Target, a response regulatory domain-containing protein from the PVC group: MSKITVEAIRILLIEDDEEDVLLAQRALTKGNIWNKVDVVRNGQEALDYLYHRNQYADKDAFPLPGLILLDLSLPGIDGRDVLEKLQQDPERKQIPIAIVSTSDYEKDIEFGRAHGVQHYIIKPAQPENIMMAIGEISKFRVILGNVT

Starting design, a 74-residue minibinder: RRLIFRYFQSPSPDGPWGGVFLTEAEEDEFADELERWLEARGVDIDDPDAPIDEDAVMRAFRRFVERVKRRRAQ

Structure prediction before any mutation:
């Protein structure tokens, strides 16, 4: 059996607004990214997903994502808490993150930069904006991981 | 089990993401091919710090994808 695992990227979209979820999903499809997208709607669900807790405990059904689309416009600071926690985790901080933002993205860029994120998508998500952000990420398709 | 290659799925393998819809068997086939390819080049895939030429791996993946497409076309 090979020491290498090959799998399609799971995309995790962290977004509470139903319309923005649909727009992001449509933009991905129109940008020719047909990978499965799992949607969580707040920071607690995101952490439950990423740490395989509660309804996301089945690692085969909910594998770690190869790309996170994170909306910092969530109610409260839940998105910021998620980003901070991921940065403290050596394994999960390797997951590519693109921040999805609506308006004053200078503040979102400053926060993301302080936490190691360099990719930003301005809402409403358009295929070209997603493709540009993903294109900047795409050279990191080989991820080293440990068996656990 | 120590190296994970993740790819984008796309109907267009010529796009910047170079992905297709592989079956589990095809994923396993590329995993075996990639392992042999890296070992032939002296890469210690058990070393988490071993440098991996990601562009070369992506070129190998795209060649594999083309072989899969040709097989499916009969």
């Amino acid at each position: 059996m090979s020491k290498i695992t090959v799998e399609a990227i799971r995309i995790l979209l962290i977004e509470d607004d139903e319309e923005d979820v649909l727009l992001a999903q449509r933009a991905l499809t129109k940008g020719n990214i047909w990978n499965k997208v799992d949607v969580v709607r707040n920071g607690q669900e995101a952490l439950d997903y990423l740490y395989h807790r509660n309804q996301y405990a089945d690692k085969d059904a909910f594998p770690l994502p190869g790309l996170i689309l994170l909306d910092l416009s969530l109610p409260g600071i839940d998105g910021r808490d998620v980003l901070e926690k991921l940065q403290q985790d050596p394994e999960r901080k390797q997951i590519p993150i693109a921040i999805v933002s609506t308006s004053d993205y200078e503040k979102d860029i400053e926060f993301g930069r302080a936490h190691g994120v360099q990719h930003y998508i301005i809402k409403p998500a358009q295929p070209e904006n997603i493709m540009m952000a993903i294109g900047e990420i795409s050279k990191f398709r080989v991820i080293l991981g440990n068996v656990t | 089990r120590r190296l994970i290659f993740r790819y984008f799925q796309s109907p267009s393998p010529d796009g910047p993401w170079g992905g297709v819809f592989l079956t589990e068997a095809e994923e396993d086939e590329f995993a075996d091919e990639l392992e042999r390819w890296l070992e032939a080049r002296g890469v210690d895939i058990d070393d988490p710090d071993a440098p991996i030429d990601e562009d070369a791996v992506m070129r190998a993946f795209r060649r594999f994808v083309e072989r899969v497409k040709r097989r499916r076309a009969q």

The site comprised the target's N-terminal segment (Met1 to Ile9), the Asn32 to Asn35 loop and the C-terminal stretch around Phe140 to Gly145. The binder's first strand paired with both terminal segments, flanked by its loops and two helices. All structures and effects on binding were computed, and none was measured in an experiment. Each variant was compared with the reference, the best design up to that point, and all changes were in the binder.

## Variant 1

Arg6Gln altered a strand residue that formed a salt bridge with target Glu7 and lay against Ile9 and Ile143; Pro16Glu altered a loop residue without stable target contact. Predicted affinity was essentially unchanged, and the starting design remained the reference. Gln6 hydrogen-bonded to Glu7 and still met Ile9, suggesting that a neutral donor could replace the charge. Glu16 stayed clear of the target.

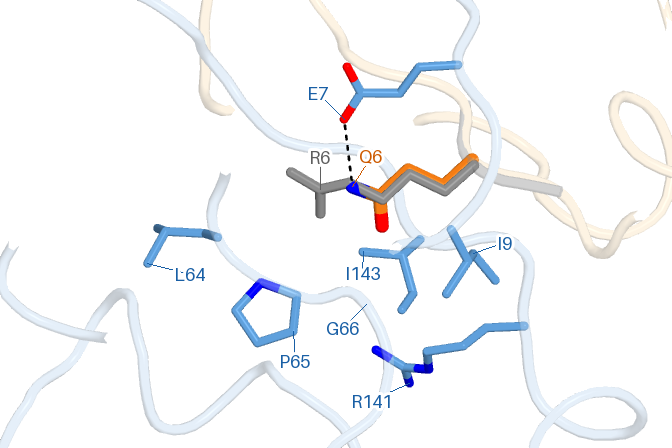
Arg6Gln near target Glu7, Ile9 and Ile143, with the old side chain gray, the new one orange and target residues blue. Throughout, dashed lines are the polar contacts of just the one model drawn; only those that persist from model to model count as bonds in the text.

## Variant 2

Phe5His and Glu54Arg replaced a strand residue that rested on target Val6 and shared backbone hydrogen bonds with Thr5 and Glu7, and a second-helix residue adjoining target Phe140. The pair was predicted to be severely damaging. No reliable binding mode emerged. A polar ring may have unsettled the strand pairing, although the charge reversal could also have been responsible.

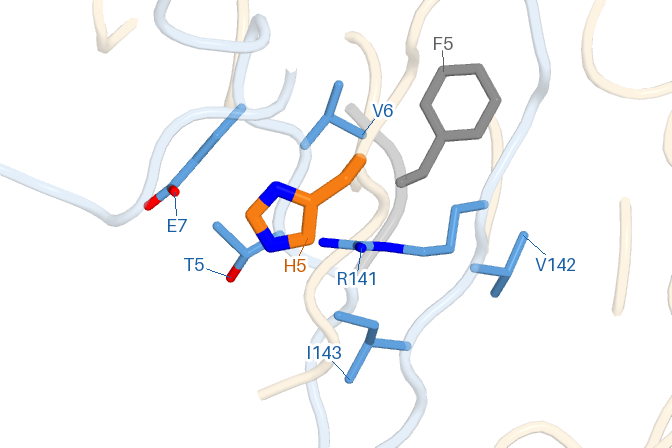
Phe5His near target Thr5, Val6, Glu7 and Val142.

## Variant 3

Arg1Ile changed the binder's first residue, which grazed target Lys3 and Gly145 to Val147, while Phe21Ile changed a loop residue resting on target Trp34. Predicted affinity fell. Ile1 remained peripheral and Ile21 still reached Trp34, but binder Leu3 lost target Val142. Isoleucine may have been a poorer partner for the flat indole than an aromatic ring was.

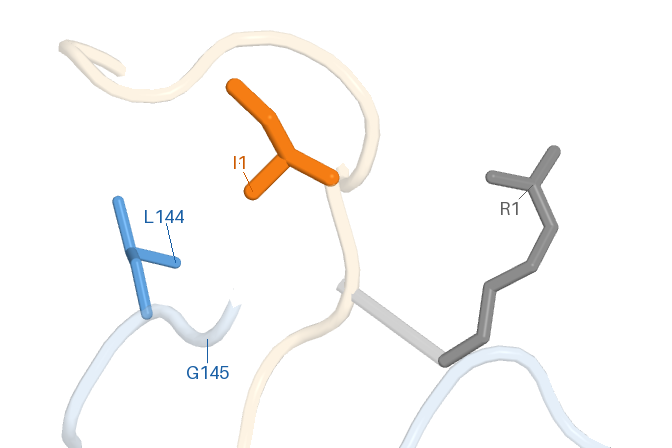
Arg1Ile near target Leu144 and Gly145, with the old binder laid onto the new pose.

## Variant 4

Trp17Asn replaced a loop side chain lying against target Ile33, Met131 and Ile134, and Glu54Gln neutralized the residue beside target Phe140. The combination was computed to be favorable and became the reference. Asn17 made no lasting contact, Gln54 only brushed Phe140 and Arg141, and the first strand exchanged some of its partners. These contacts did not explain the gain, but the tryptophan appeared dispensable.

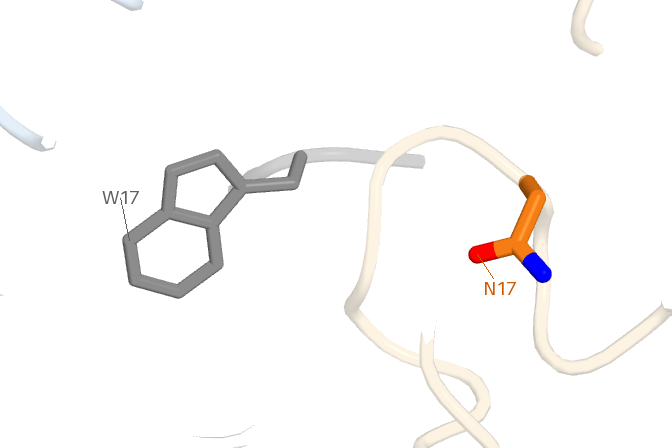
Trp17Asn, with the old binder laid onto the new pose and no target residue near enough to draw.

## Variant 5

Arg6Lys changed the salt-bridge partner of target Glu7, and Glu27Tyr a first-helix residue touching target Val6. This variant was far inferior by the score. Lys6 met Ile9 and Ile143 and formed a backbone bond with Arg141, but no longer engaged Glu7; Tyr27 stayed on Val6. Positive charge alone did not preserve the salt bridge, though the bulky tyrosine may have shared the blame.

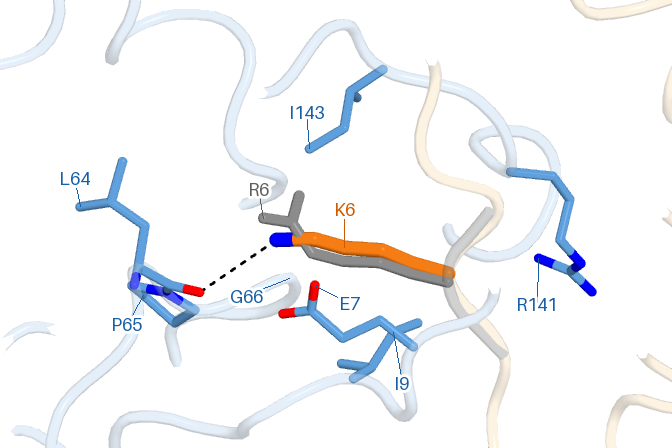
Arg6Lys near target Glu7, Ile9, Arg141 and Ile143.

## Variant 6

Arg6Tyr again replaced the residue contacting target Glu7 and Ile9, alongside Asp55Glu at a second-helix position away from the target. The changes were computed to be unfavorable. Tyr6 lay against Glu7, Ile9 and Ile143 without a polar bond, and Glu55 remained unengaged. Ring packing perhaps failed to compensate for leaving the carboxylate without its partner.

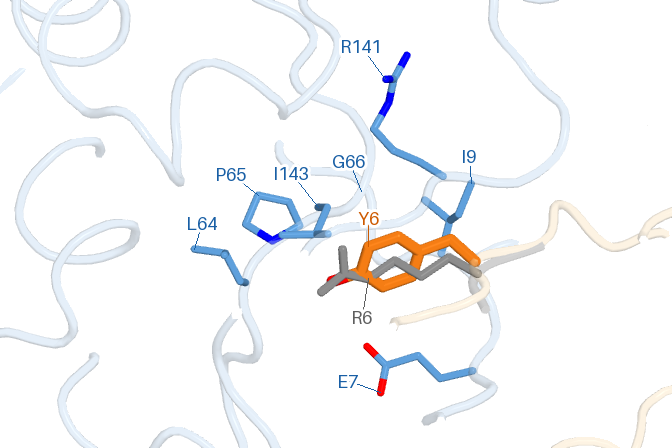
Arg6Tyr near target Glu7, Ile9 and Ile143.

## Variant 7

Ile4Gln altered a strand residue that contacted target Thr5, Glu7, Leu144 and Val147; Ser10Phe altered a loop residue beside target Asn32. Predicted affinity fell sharply. Gln4 kept only Val147 among those partners, and its backbone bond moved from Leu144 to Ile143. Phe10 reached Asn32 and Ile33, while binder Phe8 lost Ile33. Either weaker hydrophobic packing along the strand or crowding in the loop could have been the cause.

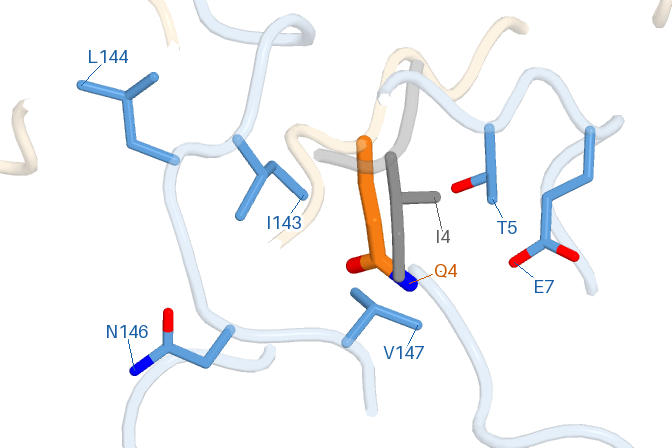
Ile4Gln near target Thr5, Glu7, Ile143, Leu144 and Val147.

## Variant 8

Arg6His and Phe8His changed the partner of target Glu7 and a loop residue seated among target Ile9, Ile33, Leu67 and Ile134. The result was much inferior by the score. His6 still hydrogen-bonded to Glu7, whereas His8 made only glancing contacts. The smaller, polar imidazole probably suited this hydrophobic pocket poorly, although neither change was tested alone.

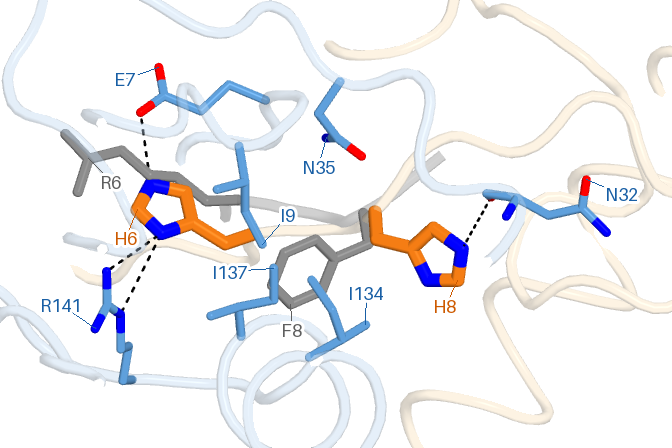
Arg6His and Phe8His near target Glu7, Ile9, Asn35 and Ile134.

## Variant 9

Gln9Leu replaced a loop residue that touched target Ala8 and Asn35 and bonded through its backbone to Trp34 and Asn35. Ile45Pro replaced another loop residue, next to target Lys3. Together they were predicted to be damaging. Leu9 kept the backbone bonds and added packing on Trp34, and Pro45 reached target Lys3 and Ile4. The added contacts left the decline unexplained.

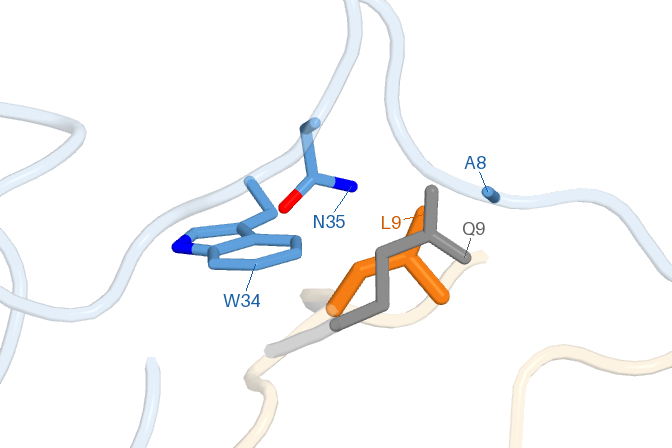
Gln9Leu near target Ala8, Trp34 and Asn35.

## Variant 10

Phe30Gln and Ala31Glu altered adjacent first-helix residues, both against target Val6; Ala31 also touched target Ile4 and made a backbone bond to Ser2. The pair was computed to be strongly unfavorable, and the complex could not be modelled with confidence. Polar groups, including a larger, charged one at position 31, were probably ill suited to covering these aliphatic side chains.

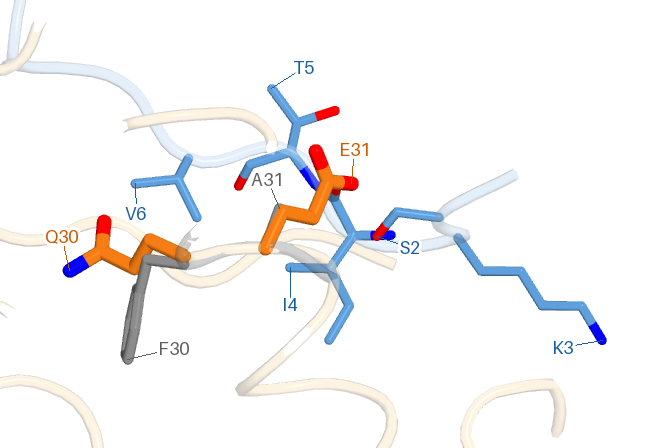
Phe30Gln and Ala31Glu near target Ser2, Ile4 and Val6, with the variant laid onto the earlier pose.

## Variant 11

Phe5Thr changed the residue paired with target Thr5 and Glu7 and resting on Val6, while Gln9Thr changed the one bonded to target Trp34 and Asn35. Predicted affinity fell steeply, with no dependable placement of the binder. Both variants lacking Phe5 thus ended alike, suggesting that its large nonpolar ring supported the strand, though each carried another change.

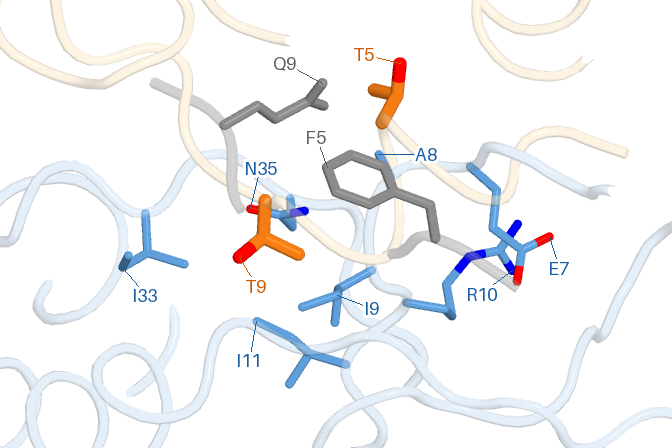
Phe5Thr and Gln9Thr near target Glu7, Ala8, Ile9 and Asn35, with the variant laid onto the earlier pose.

## Variant 12

Leu3Tyr replaced a strand residue lying against target Ile4 and Ile143 and backbone-bonded to Thr5. Asp32Asn affected a first-helix residue that skimmed target Ser2. The variant was inferior by the score. Tyr3 gained a backbone bond with target Lys3 but rested on Gly145 instead of the isoleucines, and Asn32 of the binder stayed marginal. The ring may have fitted the aliphatic surface less well.

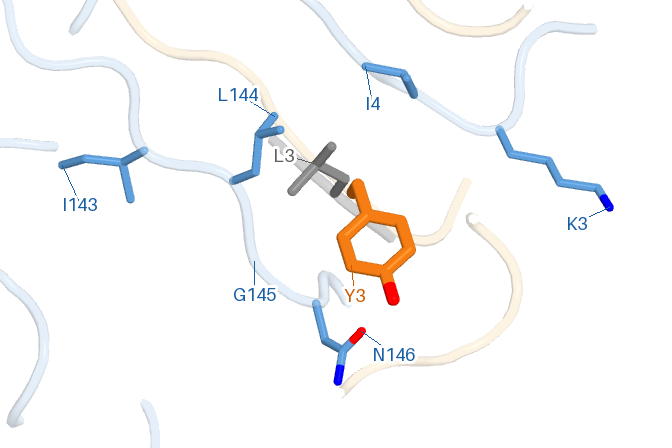
Leu3Tyr near target Lys3, Ile4, Ile143 and Gly145.

## Variant 13

Leu3Glu revisited the contact with target Ile4 and Ile143, and Ser10Gly removed the side chain beside target Asn32. The combination was computed to be unfavorable. Glu3 touched target Ile4 and Leu144 and gained hydrogen bonds to the Lys3 and Gly145 backbone, while Gly10 scarcely reached Asn32. The new bonds may not have repaid the cost of a charge among nonpolar residues, or of a looser loop.

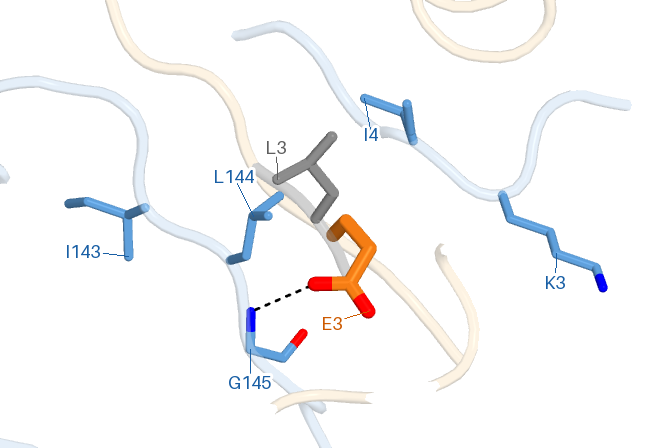
Leu3Glu near target Lys3, Ile4, Leu144 and Gly145.

## Variant 14

Arg6Gln, at the salt bridge with target Glu7, was combined with Glu35Ala, which shortened a first-helix residue that hydrogen-bonded to target Ser2 and Lys3 and touched Ile4. Predicted affinity rose, and this variant became the reference. Gln6 hydrogen-bonded to Glu7 and formed a backbone bond with Arg141; Ala35 contacted only target Ile4. A small nonpolar residue may have suited that isoleucine better. Arg6Gln had given no gain in variant 1, but its different companion and background left the credit uncertain.

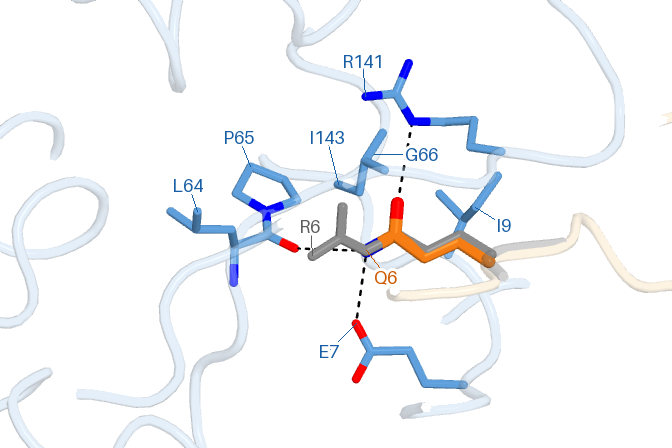
Arg6Gln near target Glu7, Ile9 and Arg141.

## Variant 15

Leu34Ile altered a first-helix residue resting on target Ile4, and Phe61Leu a second-helix residue with no persistent target contact. These changes were predicted to be damaging. Ile34 almost lost touch with target Ile4, Leu61 remained apart, and the salt bridge between binder Asp46 and target Lys3 disappeared. Branching nearer the backbone may have shortened the reach of position 34, or the smaller Leu61 may have loosened the binder's fold.

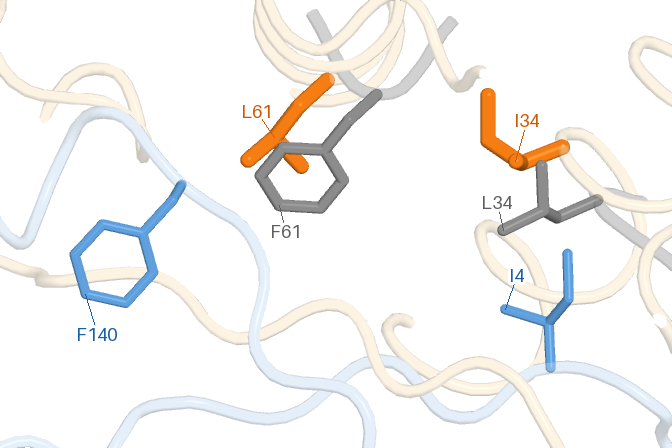
Leu34Ile and Phe61Leu, shown with target Ile4 and Phe140.

## Variant 16

Gln9Leu, beside target Ala8 and Asn35, was now paired with Pro48Leu at a loop position that grazed target Leu144. Predicted affinity fell. Leu9 again added contact with Trp34, and Leu48 settled against Leu144. Since both variants containing Leu9 declined, a polar side chain may have been preferable beside Asn35, although the contacts did not show why.

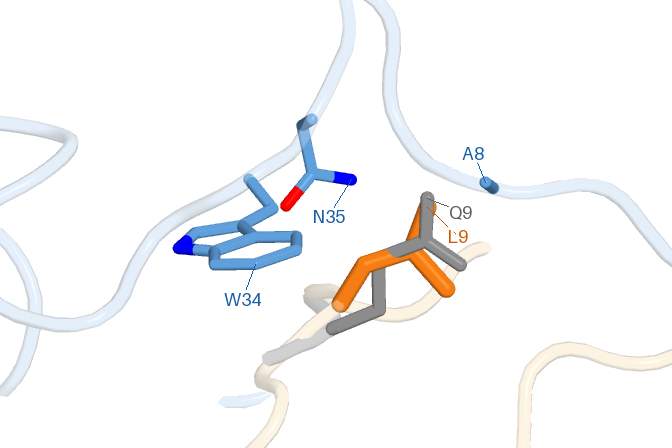
Gln9Leu near target Ala8, Trp34 and Asn35.

## Variant 17

Arg1Met changed the residue loosely adjoining target Gly145 to Val147, and Ile45Trp the loop residue against target Lys3. The pair was predicted to be advantageous and was adopted as the reference. Binder Met1 lay on Gly145 and Asn146, Trp45 covered target Met1 and Ile4, and both hydrogen-bonded to target Ser2. Binder Glu39, Asp44 and Asp46 also closed around the target's Met1. Enclosing this nonpolar terminus plausibly outweighed the loss of the Asp46 salt bridge to Lys3.

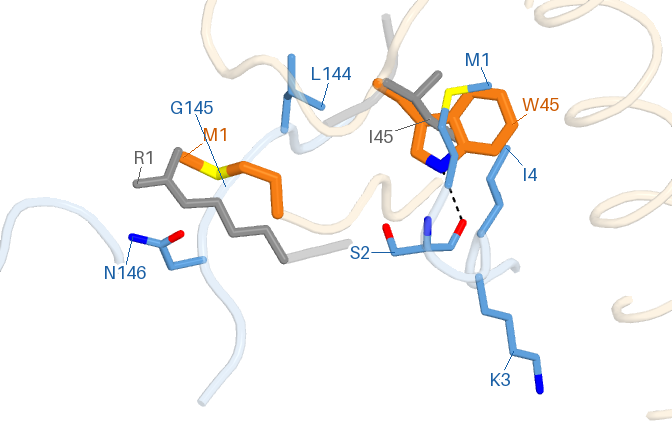
Arg1Met and Ile45Trp near target Met1, Ser2, Ile4, Gly145 and Asn146.

## Variant 18

Val43Asn replaced a loop residue at the fringe of target Met1, and Met58Phe a second-helix residue against target Phe140. The changes were predicted to be tolerated, with no clear gain, and were not retained. Phe58 kept the Phe140 contact, suggesting that either hydrophobic side chain could serve. Asn43 left the interface, and binder Glu39 and Asp44 lost target Met1.

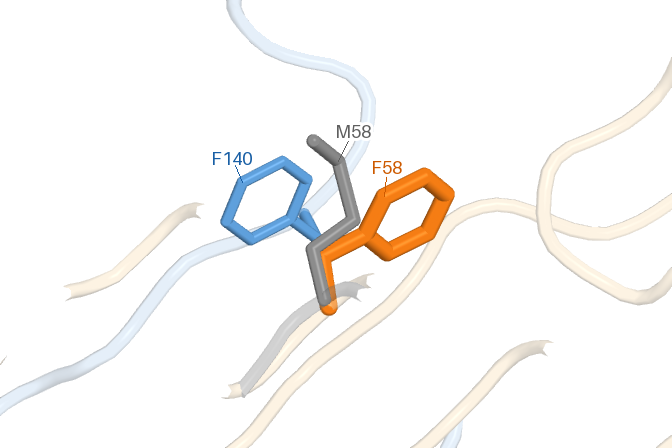
Met58Phe beside target Phe140.

## Final design

Variant 17 was the best overall, carrying Arg1Met, Arg6Gln, Trp17Asn, Glu35Ala, Ile45Trp and Glu54Gln. It was far superior to the starting design by the score, and its interface was predicted with confidence.

Final sequence: MRLIFQYFQSPSPDGPNGGVFLTEAEEDEFADELARWLEARGVDWDDPDAPIDQDAVMRAFRRFVERVKRRRAQ

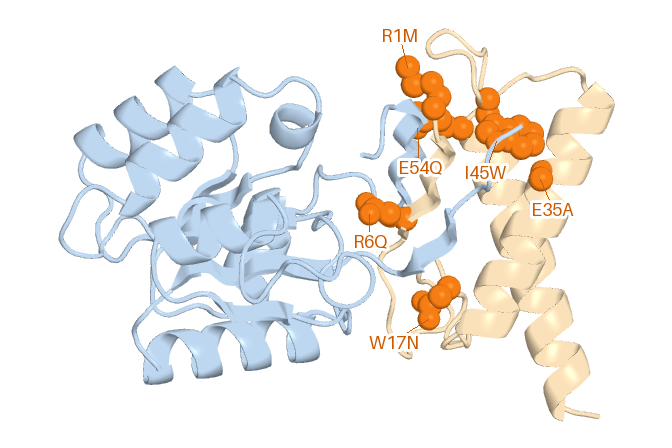
The final complex, with the target pale blue, the binder pale orange and side chains differing from the start as orange spheres.

## What the predictions favored

Because changes came in pairs, preferences at single positions remained inferences. The predictions favored a binder strand, residues 2 to 7, hydrogen-bonded through its backbone to target Thr5, Glu7 and Ile9 on one side and Arg141, Ile143 and Gly145 on the other. Nonpolar side chains appeared to support it: binder Leu3 and Ile4, Phe5 against target Val6, Phe140 and Val142, and Phe8 against target Ile9, Ile33 and Leu67. Glutamine or arginine at position 6 suited target Glu7. Glutamine at position 9 and a small serine at 10 were preferred along the target's Asn32 to Asn35 loop, with binder Phe21 against Trp34.

The target's Ile4 and Val6 favored a nonpolar helix face, formed by binder Phe30, Ala31, Leu34 and Ala35. Tryptophan at position 45 and methionine at position 1 were favored together around the target's termini, whereas binder Trp17 and the salt bridges to target Glu7 and Lys3 appeared dispensable. The predictions argued most strongly against polar or charged replacements at binder positions 4, 5, 8, 30 and 31, and against assuming that extra contacts alone would improve a design.